Engineer: The target is a MarR family transcriptional regulator from Actinomycetota.

Target sequence: MAAEQNEGVADDLLVAIQRLGRLMGSRQVSTRIAEAADAEISQQGVQILRSLLRHGELPIAGVAAAAHMDISAVSRQLRPLEEAGLVGRALSPQDGRVALVALTPQGRTVAERIRKVGLRHLEASLRGWTKSDQKQLAQLMSKLVDDMQHTSIEPTDG

Starting binder sequence: SSPSVEEKYKALKRFLKTYRAEELSGIQISEALDILSESKDKYGEDEEFRRIRREFYRALGDE

Predicted complex (target, then binder):
């Protein structure tokens, strides 16, 4: 029936979203991406480098939000990244009270390799797709994320 | 259809006028960072953009 098909579509979407999340968080995929970028970096380290490449320098709370990590986890991961020469800390030139995390030039090079490996993998995965479908997918996924972020999660009675 | 970069930036400015840092969720922080990064090509040299980003970063640093 139409109502059952509508429920089934929502279930199919939820399953697809969950599978995508597992794929994107995969340690095996992160390890292969880091290896292809010639970097010995943990999965959490990869997420920190990606966040800094995307947003530029950030306070630690900003890194935590962008990388989807606790602040304490970010602090622990920053030490090996600093020791490897990939990130540094500095006070903001615009506000000397704000401590920022930033990529070093070497860190930017590594982060860009990681991004390129991931982008090439996605592009290869989409080669069987029309350009129209790729564009529509990007637009619909962006719309879905926006709508979910602006929709309240309703409490249950239990 | 998805809002333009201009529409997202305008909404962010209104949001940041009234926010308190301790009340922002990680998702709200991440969304604000996305909008600032997307806006940088068009607005990055704008003095208002730089002030808003600086004040937002200060609020995050106080956490």
């Amino acid at each position: 029936m139409a109502a059952e098909q509508n429920e089934g579509v929502a279930d199919d979407l939820l399953v697809a979203i969950q599978r995508l999340g597992r794929l994107m968080g995969s340690r095996q995929v992160s390890t292969r991406i880091a290896e292809a970028a010639d970097a010995e970096i943990s999965q959490q380290g990869v997420q920190i480098l990606r966040s800094l490449l995307r947003h530029g320098e950030l306070p630690i709370a900003g890194v935590a939000a962008a990388a989807h990590m606790d602040i304490s986890a970010v602090s622990r991961q920053l030490r090996p990244l600093e020791e490897a020469g990939l990130v540094g800390r500095a006070l903001s030139p615009q506000d000397g009270r704000v401590a920022l995390v930033a990529l070093t030039p070497q860190g930017r090079t590594v982060a860009e390799r990681i991004r390129k490996v991931g982008l090439r993998h996605l592009e290869a995965s989409l080669r069987g797709w029309t350009k129209s479908d790729q564009k529509q997918l990007a637009q619909l996924m962006s719309k879905l994320v926006d709508d979910m972020q602006h929709t309240s999660i309703e409490p249950t009675d239990g | 259809s998805s809002p333009s970069v201009e529409e997202k930036y305008k909404a962010l400015k209104r949001f940041l006028k009234t926010y308190r840092a301790e009340e922002l969720s990680g998702i709200q922080i991440s969304e604000a960072l996305d909008i600032l990064s997307e806006s940088k090509d068009k607005y990055g040299e704008d003095e208002e953009f730089r002030r808003i980003r600086r004040e937002f970063y200060r609020a995050l640093g106080d956490e």

Analyst: Every structure and binding outcome here is a prediction from computed target–binder complexes, not a measurement.

Engineer: What happens with Asp34Lys and Leu60Phe in the binder?

Analyst: A large predicted loss, so the starting design remains the current lead. Asp34, in helix 2, forms a salt bridge with target Arg54, while Leu60, in helix 3, rests against target Pro59 and Ala61. The variant has no reliable pose. Lysine may repel the arginine and phenylalanine may crowd its site, but their effects cannot be separated.

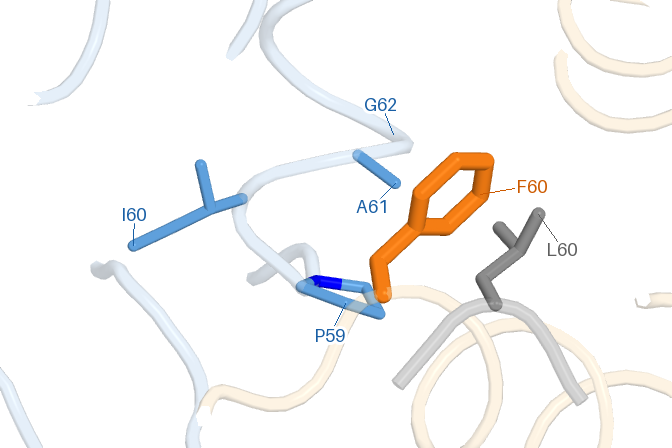
Leu60Phe, overlaid on the earlier pose near target Pro59, Ile60, Ala61 and Gly62, with the old side chain gray, the new one orange and target residues blue. Dashes in these pictures mark polar contacts in a single prediction; the text goes by what most predictions agree on, which may be fewer bonds.

Engineer: And Tyr57Leu, in helix 3?

Analyst: That gives a predicted gain and becomes the current lead. Tyrosine lies against target Leu58 and Pro59, whereas leucine keeps only Pro59. Meanwhile, binder Arg53 gains hydrogen bonds to the backbone of target His55 and Glu57. The smaller side chain probably lets the helix settle where that arginine can reach.

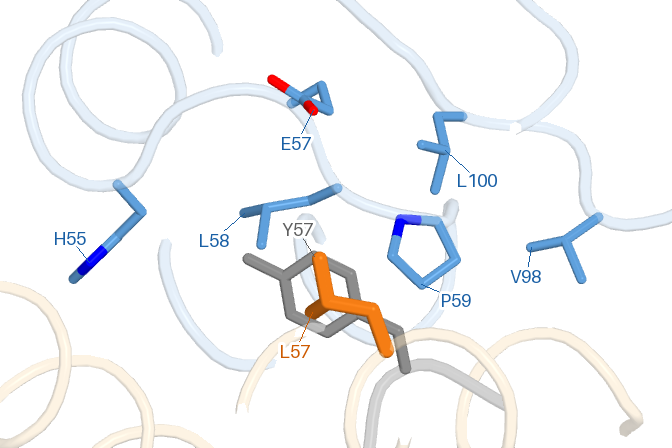
Tyr57Leu beside target His55, Glu57, Leu58 and Pro59.

Engineer: What about Leu33Tyr with Leu57Tyr?

Analyst: The predicted loss is large. Binder Leu33, in helix 2, nestles against target His55, Leu58 and Gly62, and makes a backbone hydrogen bond with His55. With both tyrosines, no dependable pose emerges. One undoes the previous gain, and the other may be too bulky for its site.

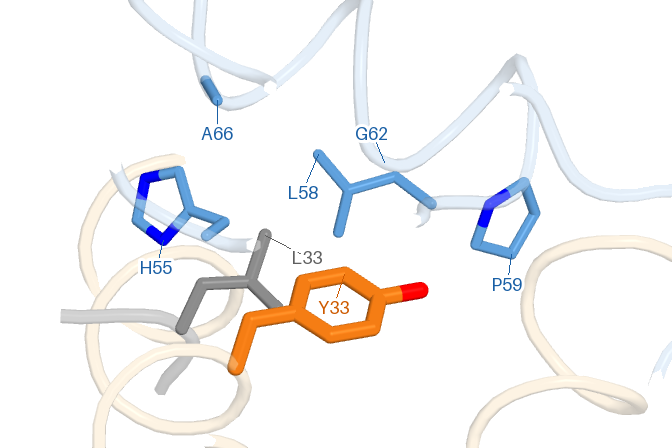
Leu33Tyr near target His55, Leu58 and Gly62.

Engineer: How do Ile29Glu and Arg54Met fare?

Analyst: They bring a predicted loss. Binder Ile29, in helix 2, covers target Ala65, which glutamate only grazes. In helix 3, binder Arg54 leans on target Gln94, while methionine merely brushes that residue and its surroundings. Binder Leu60 also loses target Pro59. The weaker packing seems to outweigh a new salt bridge from binder Arg53 to target Glu57.

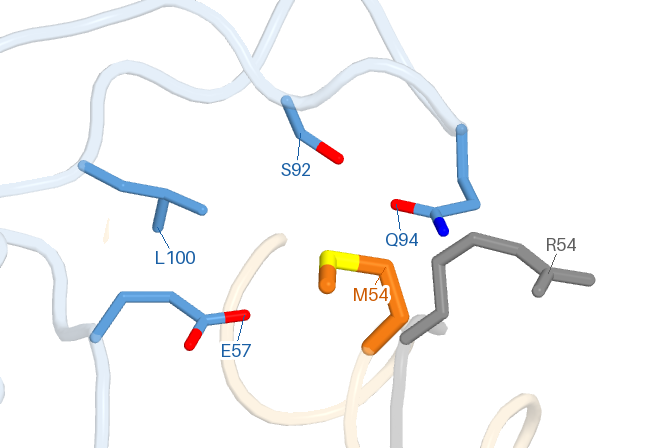
Arg54Met near target Glu57, Ser92, Gln94 and Leu100.

Engineer: Suppose the binder takes Arg14Glu and Leu60Ile.

Analyst: The result is a predicted gain, and both changes enter the current lead. Binder position 14, in helix 1, has no lasting target contact either way. Ile60 sits against target Pro59 as leucine does, and binder Arg53 adds a salt bridge to target Glu57. Isoleucine's branching might adjust the fit, or the charge reversal might act indirectly; neither is tested alone.

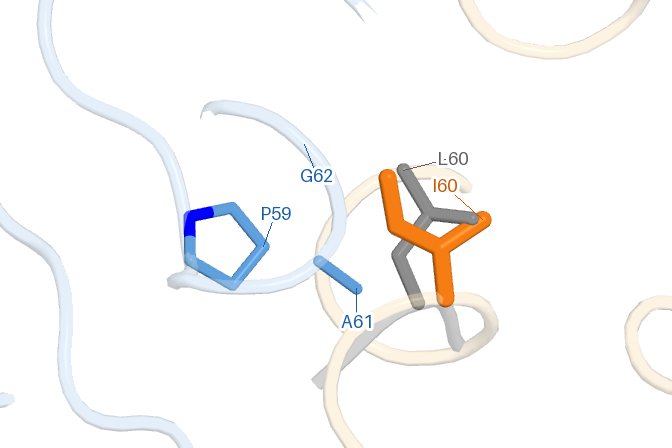
Leu60Ile beside target Pro59, Ala61 and Gly62.

Engineer: What do Ile27Glu, Ser37Asn and Leu57Phe do?

Analyst: Together they cause a large predicted loss. In helix 2, binder Ser37 hydrogen-bonds to target His55 and the backbone of target Arg54, but asparagine only skims them. Glu27 gives up a faint contact with target Gln149. Phe57 adds packing on target Leu58, yet binder Leu33 and Arg53 both lose their hold on His55. A new hydrogen bond from binder Ser2 to target Asp146 apparently cannot compensate.

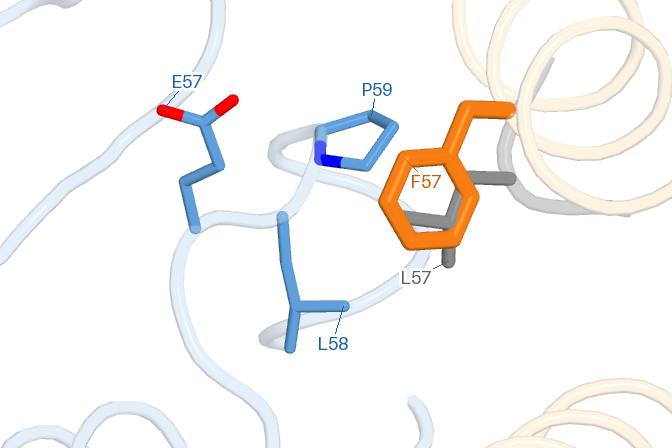
Leu57Phe next to target Glu57, Leu58 and Pro59.

Engineer: And Leu57Trp with Asp62Thr?

Analyst: This pair also shows a large predicted loss. Tryptophan spreads across target Leu58, Pro59 and Leu100, but binder Ser37 and Arg53 lose their hydrogen bonds to the target backbone. Binder position 62, in helix 3, stays peripheral, near target Val98. The large ring plausibly props the helices away from their polar partners.

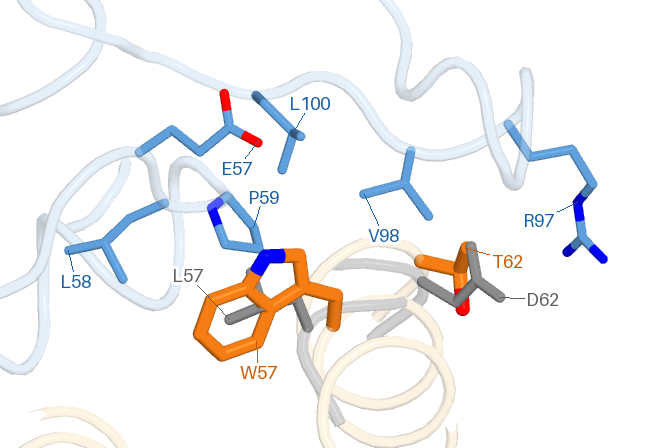
Leu57Trp and Asp62Thr near target Leu58, Pro59, Arg97, Val98 and Leu100.

Engineer: What comes of Gly26Arg, Arg53Leu and Leu57Phe?

Analyst: A large loss is predicted. Where glycine hardly reaches target Ala65 from helix 2, Arg26 packs against it and pairs with target Asp70. Phe57 also touches more target surface. However, Leu53 cannot replace arginine's hydrogen bonds or its salt bridge to target Glu57, and binder Ser37 loses its bond to the target backbone. Those polar links appear to matter more than the added contacts.

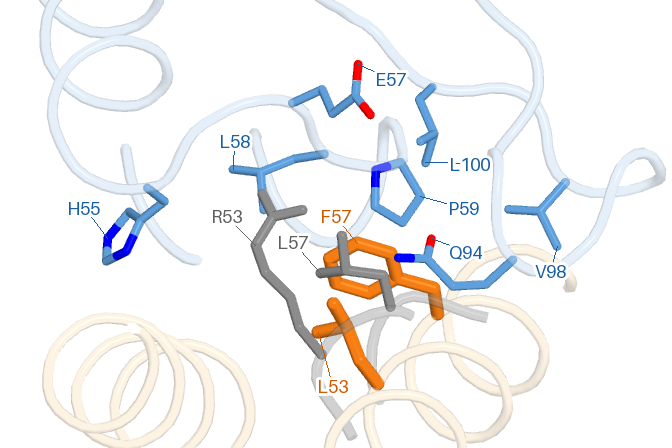
Leu57Phe and Arg53Leu near target His55, Glu57, Leu58, Pro59 and Leu100.

Engineer: How about Glu31Pro, Arg58Lys and Ile60Leu?

Analyst: That variant suffers a large predicted loss. Binder Glu31 hydrogen-bonds to target His150; proline drops that bond and may distort helix 2. In helix 3, Lys58 keeps arginine's packing against target Asp95 and Val98 but loses the salt bridge to Asp95. Leu60 makes only glancing contact with target Pro59. Any of the three could contribute.

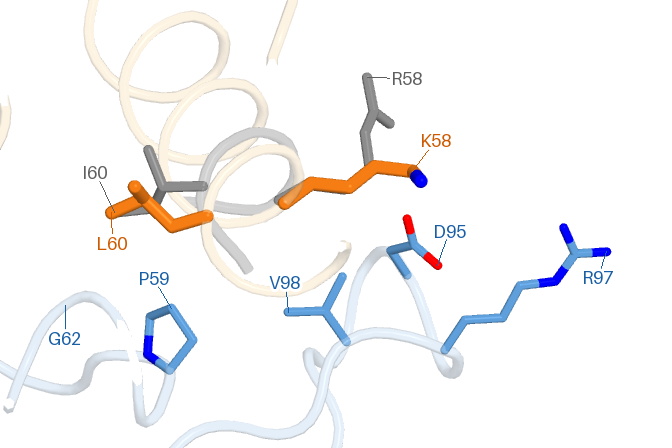
Arg58Lys and Ile60Leu near target Pro59, Gly62, Asp95 and Val98.

Engineer: What is the effect of Pro3Met and Phe49Trp?

Analyst: The prediction is essentially unchanged, and neither is kept. Met3, in the binder's opening loop, brushes target His150, where proline has no stable contact. Binder position 49, in helix 3, stays off the target with either ring. Both seem too peripheral to matter.

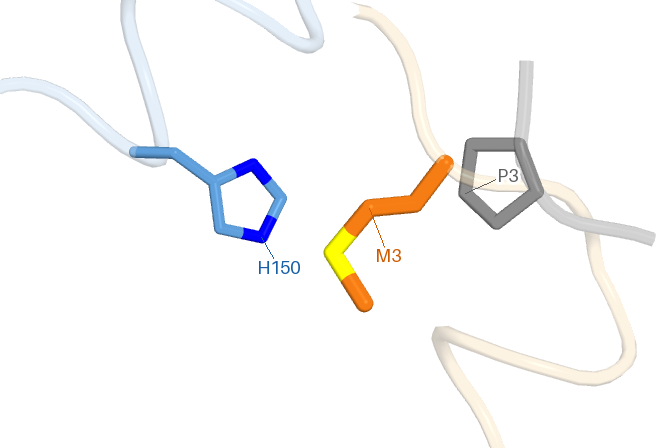
Pro3Met near target His150.

Engineer: And Ile29Thr, Glu31Ala and Ser37His, all in helix 2?

Analyst: They produce a large predicted loss. Thr29 still meets target Ala65, while Ala31 trades the hydrogen bond to target His150 for packing on target Gln149. His37 keeps the bond to the backbone of target Arg54 but loses the one to target His55, and binder Leu33 loses His55 too. As with asparagine, a larger residue at binder position 37 may disturb the fit around that histidine.

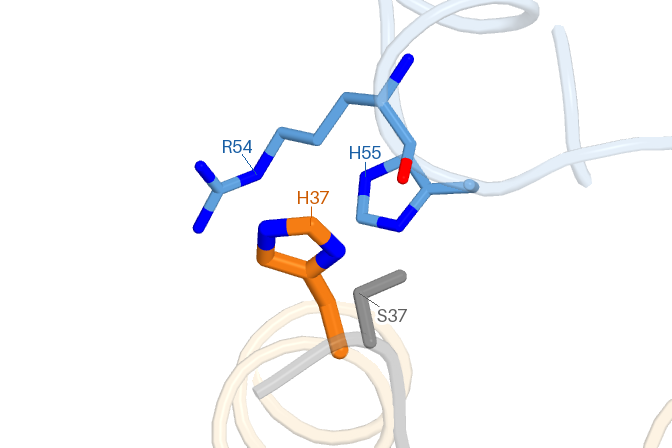
Ser37His beside target Arg54 and His55.

Engineer: What if the changes are Asp34Lys, Glu38Gln and Arg53Lys?

Analyst: Then the predicted loss is large, and the model cannot place the binder with confidence. Binder Asp34 pairs with target Arg54 and binder Glu38 lies near it, so two negative charges are removed there and a positive one added. Lys53 keeps its charge but may not reproduce arginine's hydrogen bonds to the target backbone. Both variants containing Lys34 lose their pose, though it never appears alone.

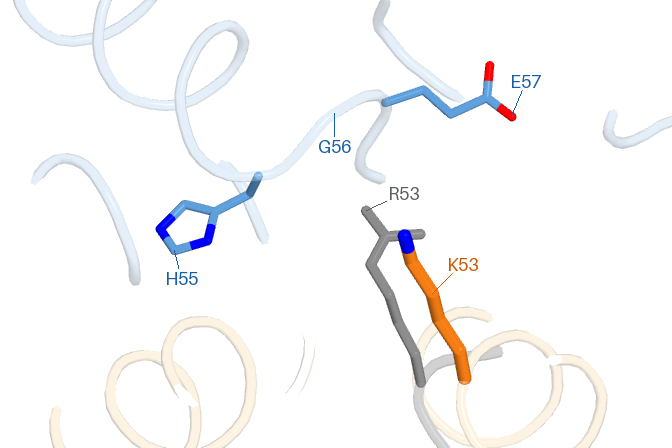
Arg53Lys near target His55, Gly56 and Glu57.

Engineer: Where do Ile29Leu, Leu33Glu and Arg54Leu lead?

Analyst: To a large predicted loss, again without a trustworthy pose. In the current lead, these binder positions meet target Ala65, the His55–Leu58–Gly62 patch and Gln94, respectively. Burying glutamate's charge in leucine's place is a likely problem, though the other changes may share responsibility.

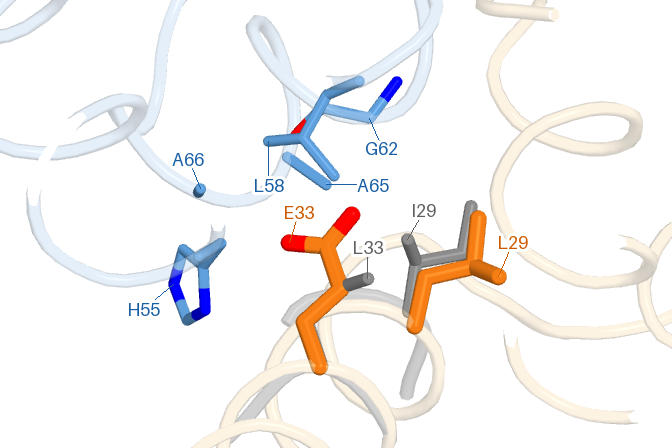
Leu33Glu and Ile29Leu, overlaid on the earlier pose near target His55, Leu58, Gly62 and Ala65.

Engineer: How does Lys8Arg with Asp62Thr compare?

Analyst: It is predicted to be about level, so the current lead stays. In helix 1, Arg8 loses lysine's salt bridge to target Asp146, while binder Glu38 gains one with target Arg54, perhaps offsetting it. Thr62 grazes target Val98 just as aspartate does. Its tolerance here points to tryptophan as the likelier problem in the Leu57Trp variant.

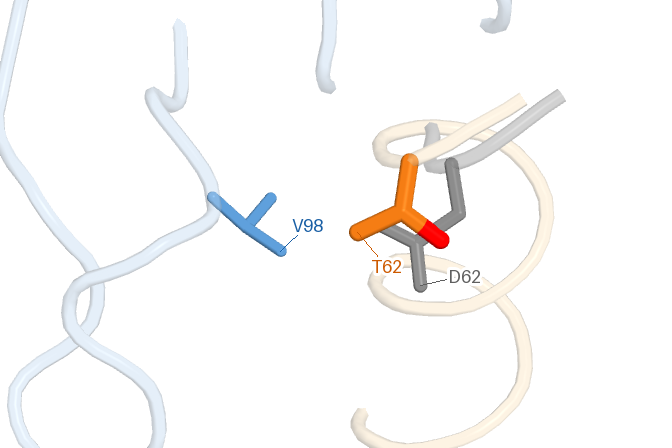
Asp62Thr near target Val98.

Engineer: What about Leu57Tyr and Ile60Leu together?

Analyst: Restoring those starting residues gives a large predicted loss. Leu60 still contacts target Pro59, and Tyr57 regains target Leu58. But binder Arg53 loses its bonds to the backbone of target His55 and Glu57, along with its salt bridge. This mirrors Tyr57Leu and supports the idea that a ring here keeps the arginine from its partners.

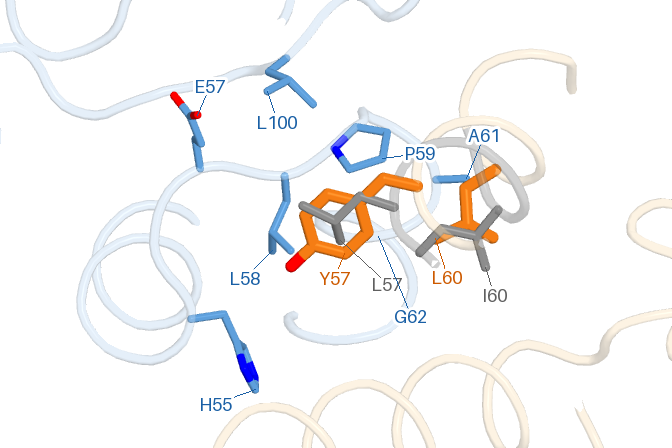
Leu57Tyr and Ile60Leu near target His55, Glu57, Leu58 and Pro59.

Engineer: And Ser30Ala, Ser37Thr and Glu63Gln?

Analyst: These yield a predicted gain, and all three join the current lead. In helix 2, Ala30 lies against target Ala65 as serine does, but offers a nonpolar match. Thr37 keeps the hydrogen bond to target His55 and exchanges the bond to the backbone of target Arg54 for packing against that residue. Gln63, at the binder's tail, stays clear of the target, like glutamate. Binder Leu33 loses its backbone hydrogen bond with His55 but keeps its packing. Better nonpolar fit may explain the gain, though no change is isolated.

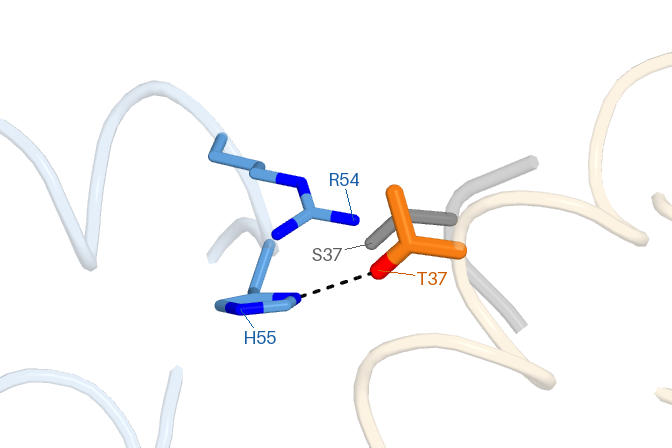
Ser37Thr beside target Arg54 and His55.

Engineer: Which design comes out best overall?

Analyst: That last variant, with a confidently modelled interface and a large predicted gain over the start. It carries Arg14Glu, Ser30Ala, Ser37Thr, Tyr57Leu, Leu60Ile and Glu63Gln.

Final binder sequence: SSPSVEEKYKALKEFLKTYRAEELSGIQIAEALDILTESKDKYGEDEEFRRIRREFLRAIGDQ

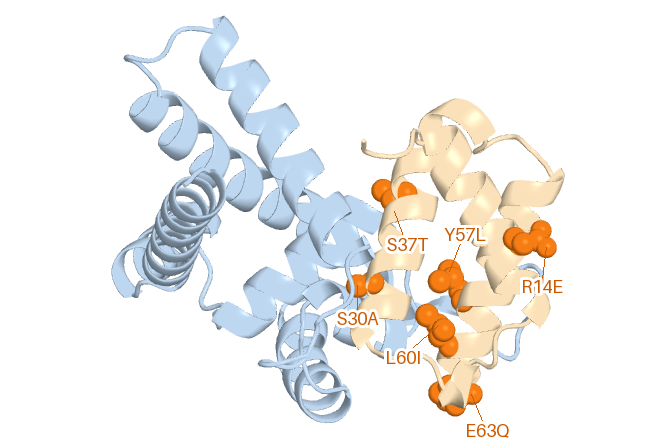
The whole final complex, with the target pale blue, the binder pale orange and side chains that differ from the start as orange spheres.

Engineer: So what does this target want from a binder?

Analyst: The predictions favor compact nonpolar side chains surrounded by well-placed polar links. In helix 2, that means Ile29 and Ala30 against target Ala65, and Leu33 against target His55, Leu58 and Gly62. It also means a small hydroxyl-bearing residue at binder position 37 for target His55, and acidic Asp34 for target Arg54.

In helix 3, they favor Leu57 and Ile60 against target Pro59, Arg53 reaching the backbone of target His55 and Glu57, and Arg58 pairing with target Asp95. Binder Lys8's salt bridge to target Asp146 looks more dispensable.

They disfavor aromatic rings at binder position 57, even when these add packing. With less certainty, because the changes come in groups, they argue against negative charge at binder positions 29 or 33, a ring at 33, lysine at 34, asparagine or histidine at 37, and replacing Arg53 or Arg58. Extra contact does not seem to pay when it costs the hydrogen bonds around target His55.